User: The target is archease from unclassified Deltaproteobacteria: MGYELVEHTADIGIRVWADDAKGLFEEAARGFFDIITDIKNVTAQIERTVTVRGSGWEEVMVAWLTELLYLYEVKGLLFCDFSVAEADRGKVKGIARGERFNEKRHSIKTVVKAVTYHQLEIREQDGRWHTQIIFDI

The starting nanobody is: QVQLQESGGGLVQAGGSLRLSCAASGNTSGLYAMGWYRQAPGKEREFVAAIRYDGTTYYADSVKGRFTISRDNAKNTVYLQMNSLKPEDTAVYYCASGGGQYWGQGTQVTVSS

Predicted structure:
């Protein structure tokens, strides 16, 4: 399981891999928030349940990260820990854990405008799940 | 650094309307989402409405159908049109950037019965 940063010109993204779909969504969210802030400075004080639906893995992934972006932008919540309970081609349900933005403890590294479908493909190969997600910044 | 300045608050009778404005200045290139929050005396601050640069809007359930958020990207200004005001809407209204990095000083809205 893991993620890594992908940079190209004016955009930023992550490559994500995991042993199952649940892990892929968990690691995608972790990498996403590590782009937004230094995730090590975020503590798991508050929980939010997130359920999203879509038509296929890619749409569900975009919906998942976009809902988390909404919670940050609107509720001021930075997340550092994720537990996905259900993941299939039409639905993801999980818990995100974090805390409210605190200017004394947190800094924002990147302002993400959108989670994009650009070159988005979720695939399973040899028991391993992979994706690459590009963010509009 | 970004500065947010609210205006348009005041005293209004129940059933009336007010329009709040929030002008952003400084390095505004990172202000993709902006919104309105309110805090009544003795209560926690609560979300009211938000709008993204692309025009997508969000509303708290308590204000849907009564409040409308809009933005003028050329002026870096966000507006909150508040119709059918109720005494429960009485609060200090704050403009904020997405994620809560930047906040205005607040403007008082008082709705009398």
């Amino acid at each position: 399981m893991g993620y890594e940063l992908v940079e190209h010109t004016a955009d930023i993204g992550i490559r994500v891999w995991a042993d199952d779909a649940k892990g892929l969504f968990e690691e995608a969210a972790r990498g996403f928030f590590d782009i937004i802030t230094d995730i090590k400075n975020v503590t798991a004080q508050i929980e939010r349940t997130v359920t999203v639906r879509g038509s296929g893995w890619e749409e569900v992934m975009v919906a998942w990260l976009t809902e988390l972006l909404y919670l940050y932008e609107v509720k001021g919540l930075l997340f550092c820990d994720f537990s996905v309970a259900e993941a299939d081609r039409g639905k993801v349900k999980g818990i995100a854990r974090g805390e409210r933005f605190n200017e004394k403890r947190h800094s924002i590294k990147t302002v993400v405008k959108a989670v994009t479908y650009h070159q988005l493909e979720i695939r399973e190969q040899d028991g391993r799940w992979h994706t690459q997600i590009i963010f509009d910044i | 650094q970004v500065q947010l300045q609210e205006s348009g608050g005041g005293l209004v009778q129940a059933g009336g309307s007010l329009r709040l404005s929030c002008a952003a200045s400084g390095n505004t290139s990172g202000l993709y989402a902006m919104g309105w929050y309110r805090q009544a005396p003795g209560k926690e601050r609560e979300f009211v409405a938000a709008i993204r640069y692309d025009g997508t809007t969000y509303y708290a359930d308590s204000v849907k159908g009564r409040f409308t958020i809009s933005r003028d990207n050329a002026k870096n200004t966000v507006y909150l049109q508040m119709n059918s005001l109720k005494p429960e809407d009485t609060a200090v209204y704050y403009c904020a950037s997405g994620g809560g990095q930047y906040w205005g000083q607040g403007t008082q809205v008082t709705v009398s019965s």

How does it sit?

Advisor: All structures and outcomes here are computed predictions, not measurements, and numbering runs sequentially along each chain.

The nanobody gathers around a target helix carrying Tyr70, Glu73 and Val74. In CDR1, Ala33 rests against Glu73 and Tyr32 against the target's Lys113. In CDR2, Arg52 forms a salt bridge with Glu73 and a hydrogen bond to Lys113's backbone, while Tyr58 lies across Tyr70 and Val74. Framework Phe47 also touches Val74, whose backbone bonds to framework Tyr37. In CDR3, Gly99 makes a backbone-to-backbone hydrogen bond with Glu73, and Gln101 meets the target's Phe101 and Ile108.

User: Call the best design so far the reference. What happens with tryptophan in place of Tyr32, lysine in place of Ala33, tyrosine in place of Arg52 and valine in place of Ser97?

Advisor: The variant ranks worse, so the start remains the reference. No reliable pose emerges. Removing Arg52's salt bridge or crowding Ala33's spot beside Glu73 could be responsible, but the mutations cannot be judged separately.

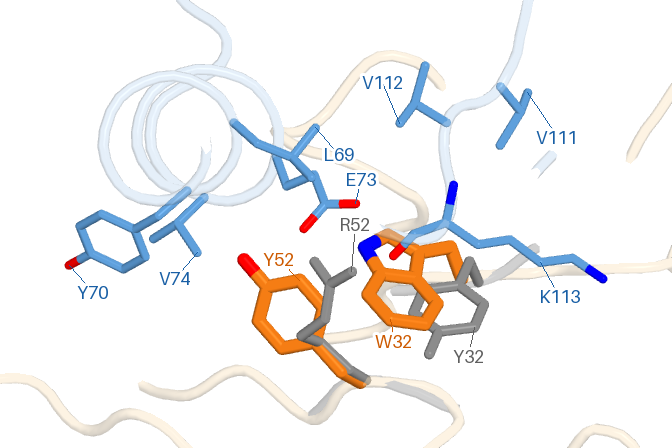
Trp32 and Tyr52 overlaid on the earlier pose near target Glu73 and Lys113, with old side chains gray, new ones orange and target residues blue. Each close-up shows one of several predicted models, with close polar atoms joined by dashes; the text counts only contacts that most of the models share.

User: And glutamate in place of Tyr32, alone?

Advisor: Predicted binding is weaker, and the mutation is dropped. An acid might seem a natural partner for the target's Lys113, but it replaces the ring that leaned there, and Glu73 is nearby. Without a dependable pose, the cause stays uncertain.

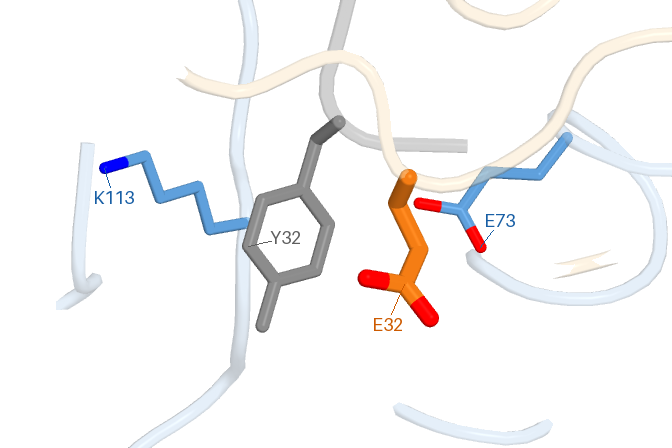
Glutamate in place of Tyr32, with target Glu73 and Lys113.

User: What about serine in place of Gly30, in CDR1?

Advisor: This ranks better and becomes the reference. Both residues only graze the target's Val111, so contacts don't explain the gain. Replacing flexible glycine may steady the loop.

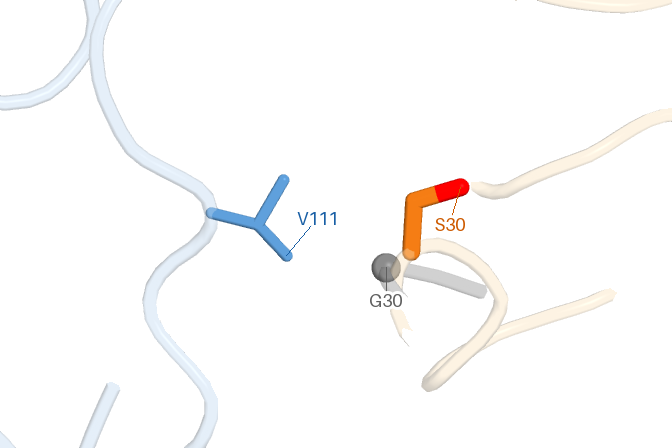
Serine in place of Gly30, beside target Val111.

User: Next, methionine in place of Tyr58, arginine in place of Gly98, tyrosine in place of Gly99 and phenylalanine in place of Gln101?

Advisor: The model finds this far less likely to bind, and the reference stands. It cannot place the variant with confidence. Both glycines lay near the target helix, with Gly99 bonded to Glu73's backbone, so bulky replacements may not fit. Losing Tyr58's ring could matter too.

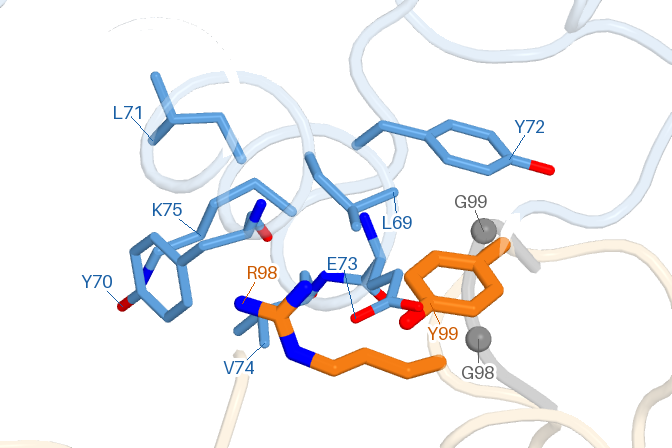
Arg98 and Tyr99 overlaid on the earlier pose, along target Leu69 to Lys75.

User: How does leucine in place of Gly100, in CDR3, fare?

Advisor: The modelled interface improves greatly, making this the new reference. Glycine merely brushed the target's Phe101, whereas leucine settles against Lys75 and Gly76 at the helix's end. It probably buries surface along lysine's hydrocarbon stem and the exposed backbone of Gly76.

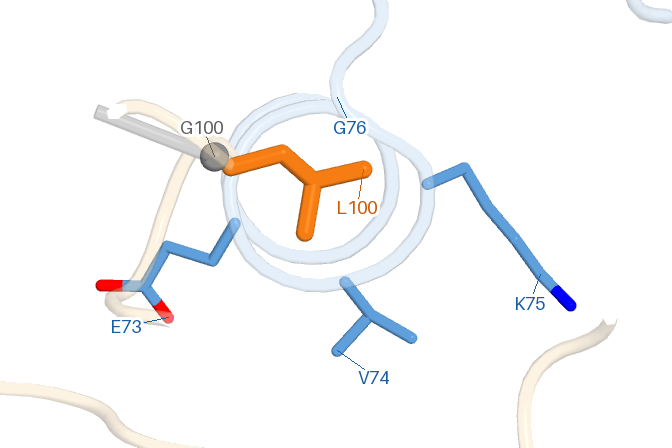
Leucine in place of Gly100, near target Lys75 and Gly76.

User: What does aspartate in place of Tyr32 do?

Advisor: It is predicted to bind worse and is not kept. Where tyrosine rested on Lys113, aspartate puts negative charge close to the target's Glu73. The binder's Gly99 also loses its backbone bond, and its Gln101 leaves Ile108, suggesting that repulsion disturbs the wider fit.

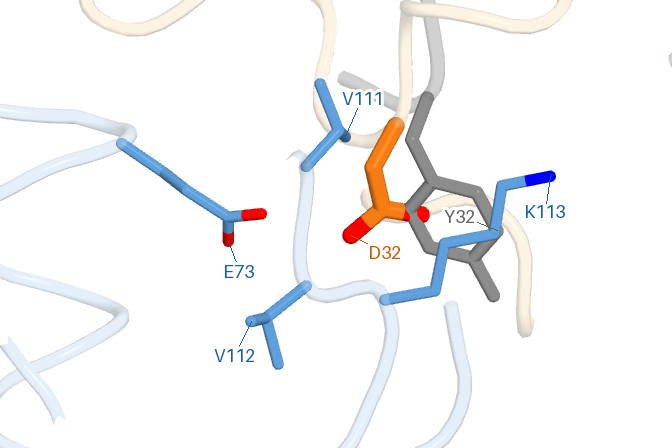
Aspartate in place of Tyr32, with target Glu73 and Lys113.

User: And phenylalanine in place of Tyr58?

Advisor: The ranking is about the same, so the reference keeps tyrosine. Without its hydroxyl, the ring still meets the target's Tyr70 but no longer Val74, and the binder's Arg52 loses its bond to Lys113's backbone. Neither contact appears essential.

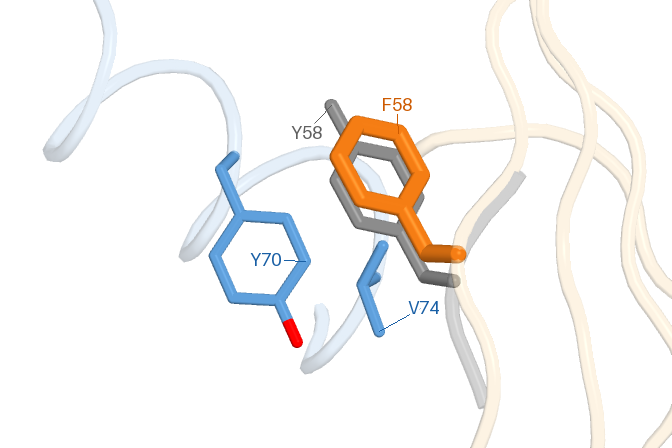
Phenylalanine in place of Tyr58, with target Tyr70 and Val74.

User: Suppose a round combines glutamate in place of Tyr32, valine in place of Ala33, glycine in place of Asp54 and phenylalanine in place of Tyr58?

Advisor: Predicted binding is stronger, and all four enter the reference. Glu32 lies against the target's Val111 as well as Lys113. Valine presses on Glu73, which Ala33 was by now scarcely reaching. Phe58 stays on Tyr70, while position 54 in CDR2 has no consistent target contact either way.

Valine's snugger fit may help, as may removing Asp54's charge, but neither is isolated. Since Glu32 alone ranked worse earlier, its effect evidently depends on the surrounding sequence.

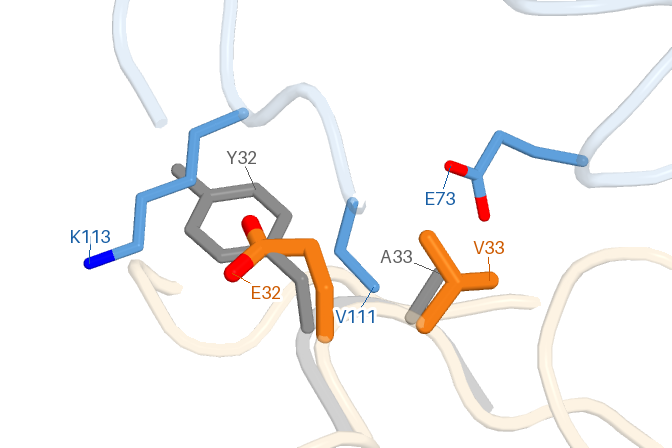
Glu32 and Val33, with target Glu73, Val111 and Lys113.

User: What follows from proline in place of Glu32, tryptophan in place of Gly99, proline in place of Leu100 and asparagine in place of Gln101?

Advisor: The design ranks far worse and is set aside. Its pose is unresolved. Prolines restrict the backbone, tryptophan may crowd the helix, and asparagine may be too short for the hydrogen bond that Gln101 now makes to the target's Tyr72. Any of these could contribute.

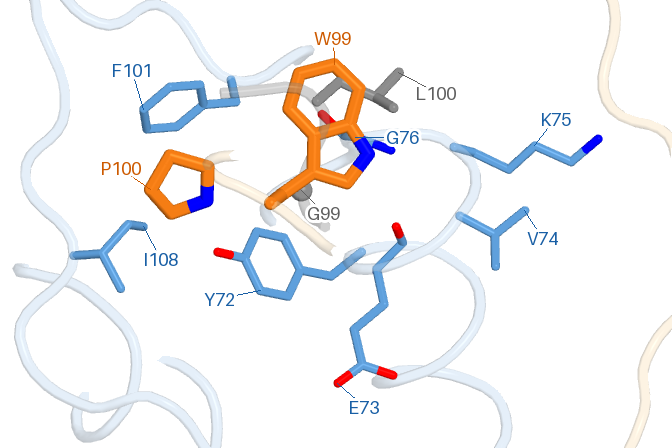
Trp99 and Pro100, near target Tyr72 to Gly76.

User: How about tyrosine in place of Glu32, aspartate in place of Ser97, threonine in place of Leu100 and asparagine in place of Gln101?

Advisor: The modelled interface deteriorates sharply, leaving the reference as it is. No convincing placement is found. Ser97 in CDR3 sat at the fringe of the target's Glu73, so an acid there might be repelled. Shorter residues at 100 and 101 may also surrender the contacts with Lys75 and Tyr72.

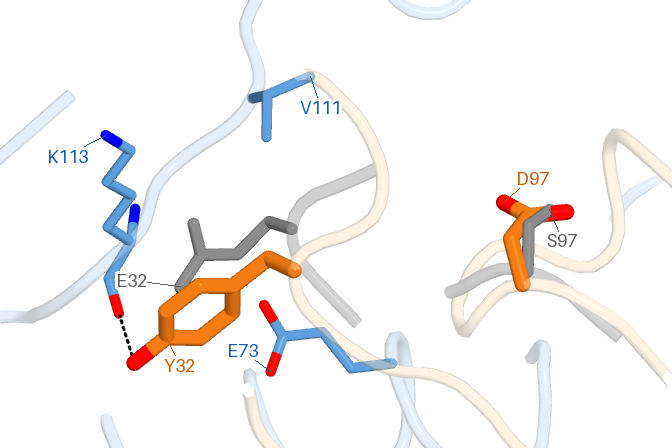
Tyr32 and Asp97, with target Glu73, Val111 and Lys113.

User: And leucine in place of Ser30?

Advisor: Predicted binding hardly changes, and serine stays. Leucine likewise only skims the target's Val111, so the extra hydrophobic bulk seems to find little to grip.

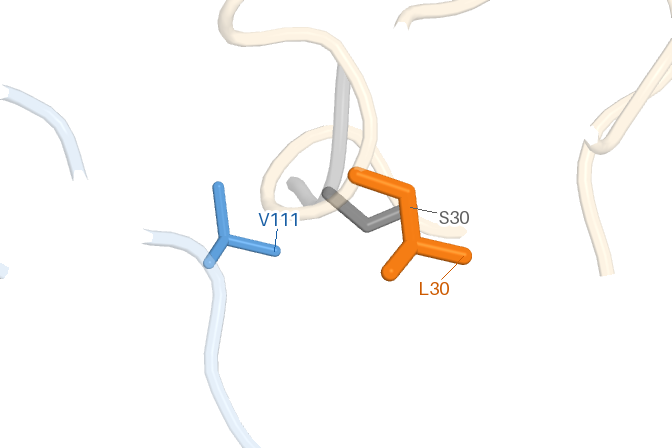
Leucine in place of Ser30, beside target Val111.

User: What about tryptophan in place of Glu32?

Advisor: It ranks about level, so glutamate is retained. Tryptophan covers the same target residues, Val111 and Lys113. That such different side chains tie suggests that reaching this surface matters more here than carrying a charge.

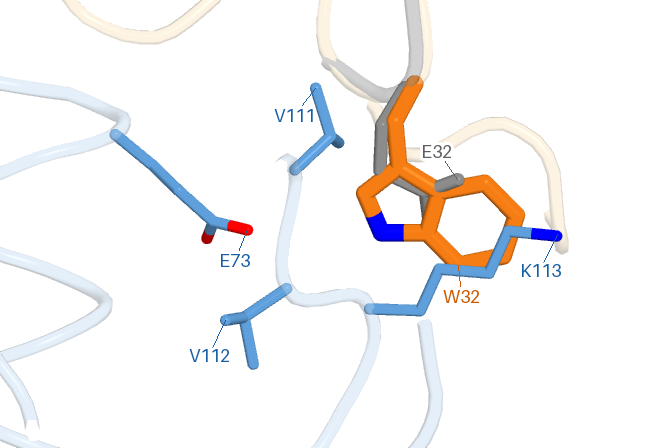
Tryptophan in place of Glu32, with target Val111 and Lys113.

User: Now glutamine in place of Gly98?

Advisor: By the model, it is about as likely to bind, and glycine remains. Glutamine lies against the target's Glu73, where glycine only skirted Tyr72 and Glu73. There is apparently room for a side chain, though added contact need not bring a gain.

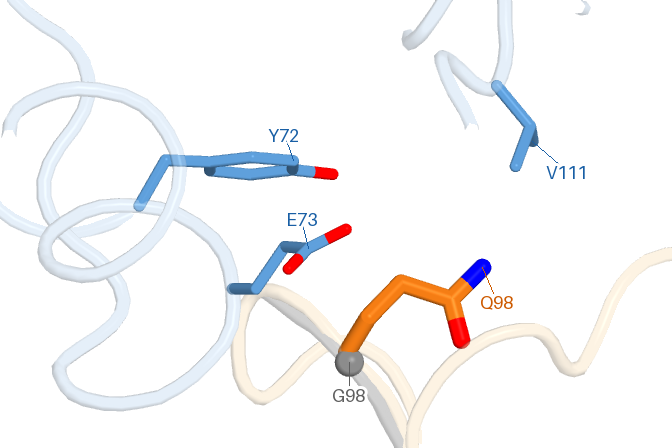
Glutamine in place of Gly98, near target Tyr72 and Glu73.

User: And glutamate in place of Arg52?

Advisor: Predicted binding is far weaker, so arginine stays. The variant has no trustworthy pose. In the reference, Arg52 only lightly touches the target's Leu69, Glu73, Val112 and Lys113, so lost contacts explain little. More plausibly, reversing the charge near Glu73 turns attraction into repulsion.

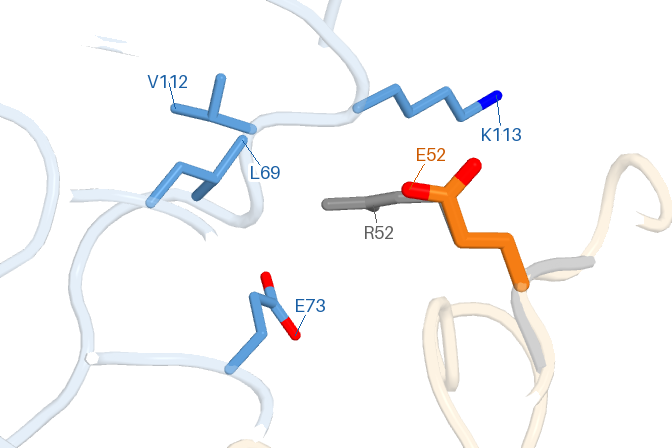
Glu52 overlaid on the earlier pose, near target Leu69, Glu73, Val112 and Lys113.

User: What comes of arginine in place of Ser30, alanine in place of Val33, tyrosine in place of Phe58 and arginine in place of Leu100?

Advisor: This is predicted to bind far worse and is discarded. The model settles on no clear pose. Arginine at 100 could bring positive charge against the target's Lys75, and alanine would likely loosen the fit on Glu73, but the blame cannot be apportioned.

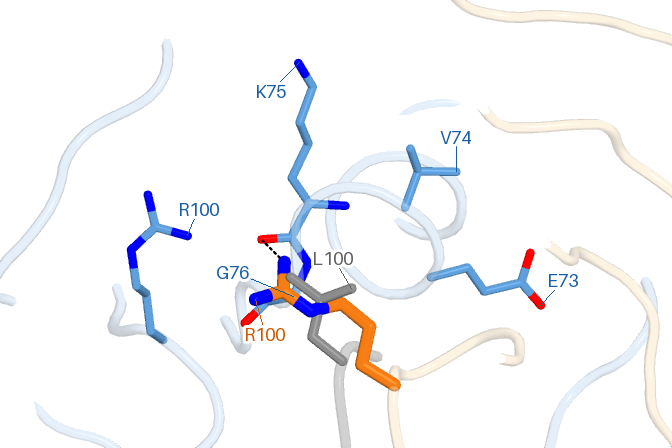
Arginine in place of Leu100, with target Glu73 to Gly76 and the target's own Arg100.

User: Which design comes out best overall?

Advisor: The one from round eight, which ranks far better than the start and has a confidently predicted interface. It carries Ser30, Glu32, Val33, Gly54, Phe58 and Leu100.

Its sequence is: QVQLQESGGGLVQAGGSLRLSCAASGNTSSLEVMGWYRQAPGKEREFVAAIRYGGTTFYADSVKGRFTISRDNAKNTVYLQMNSLKPEDTAVYYCASGGLQYWGQGTQVTVSS

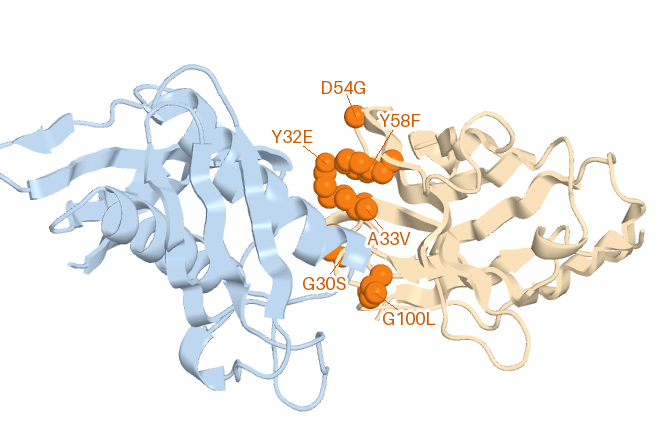
The final complex, with target pale blue, binder pale orange and side chains that differ from the start as orange spheres.

User: So what does this target want from a binder?

Advisor: The predictions favor a close fit around the target's Tyr70 to Gly76. Leucine at binder position 100, against Lys75 and Gly76, gives the clearest single gain. Beside it, Gly99 bonds to Glu73's backbone and Gln101 to Tyr72, though neither is varied alone. Val33 supplies a compact side chain against Glu73, an aromatic ring at 58 meets Tyr70, and framework Tyr37 and Phe47 hold Val74.

In the final setting, position 32 accepts glutamate or tryptophan across Val111 and Lys113. Position 30 does better with serine than glycine, and leucine adds nothing further. Arginine is worth keeping at 52.

The predictions argue against acids that approach Glu73, notably aspartate at 32 and glutamate at 52. They also discourage changing several CDR3 residues at once, since every such variant ranks far worse.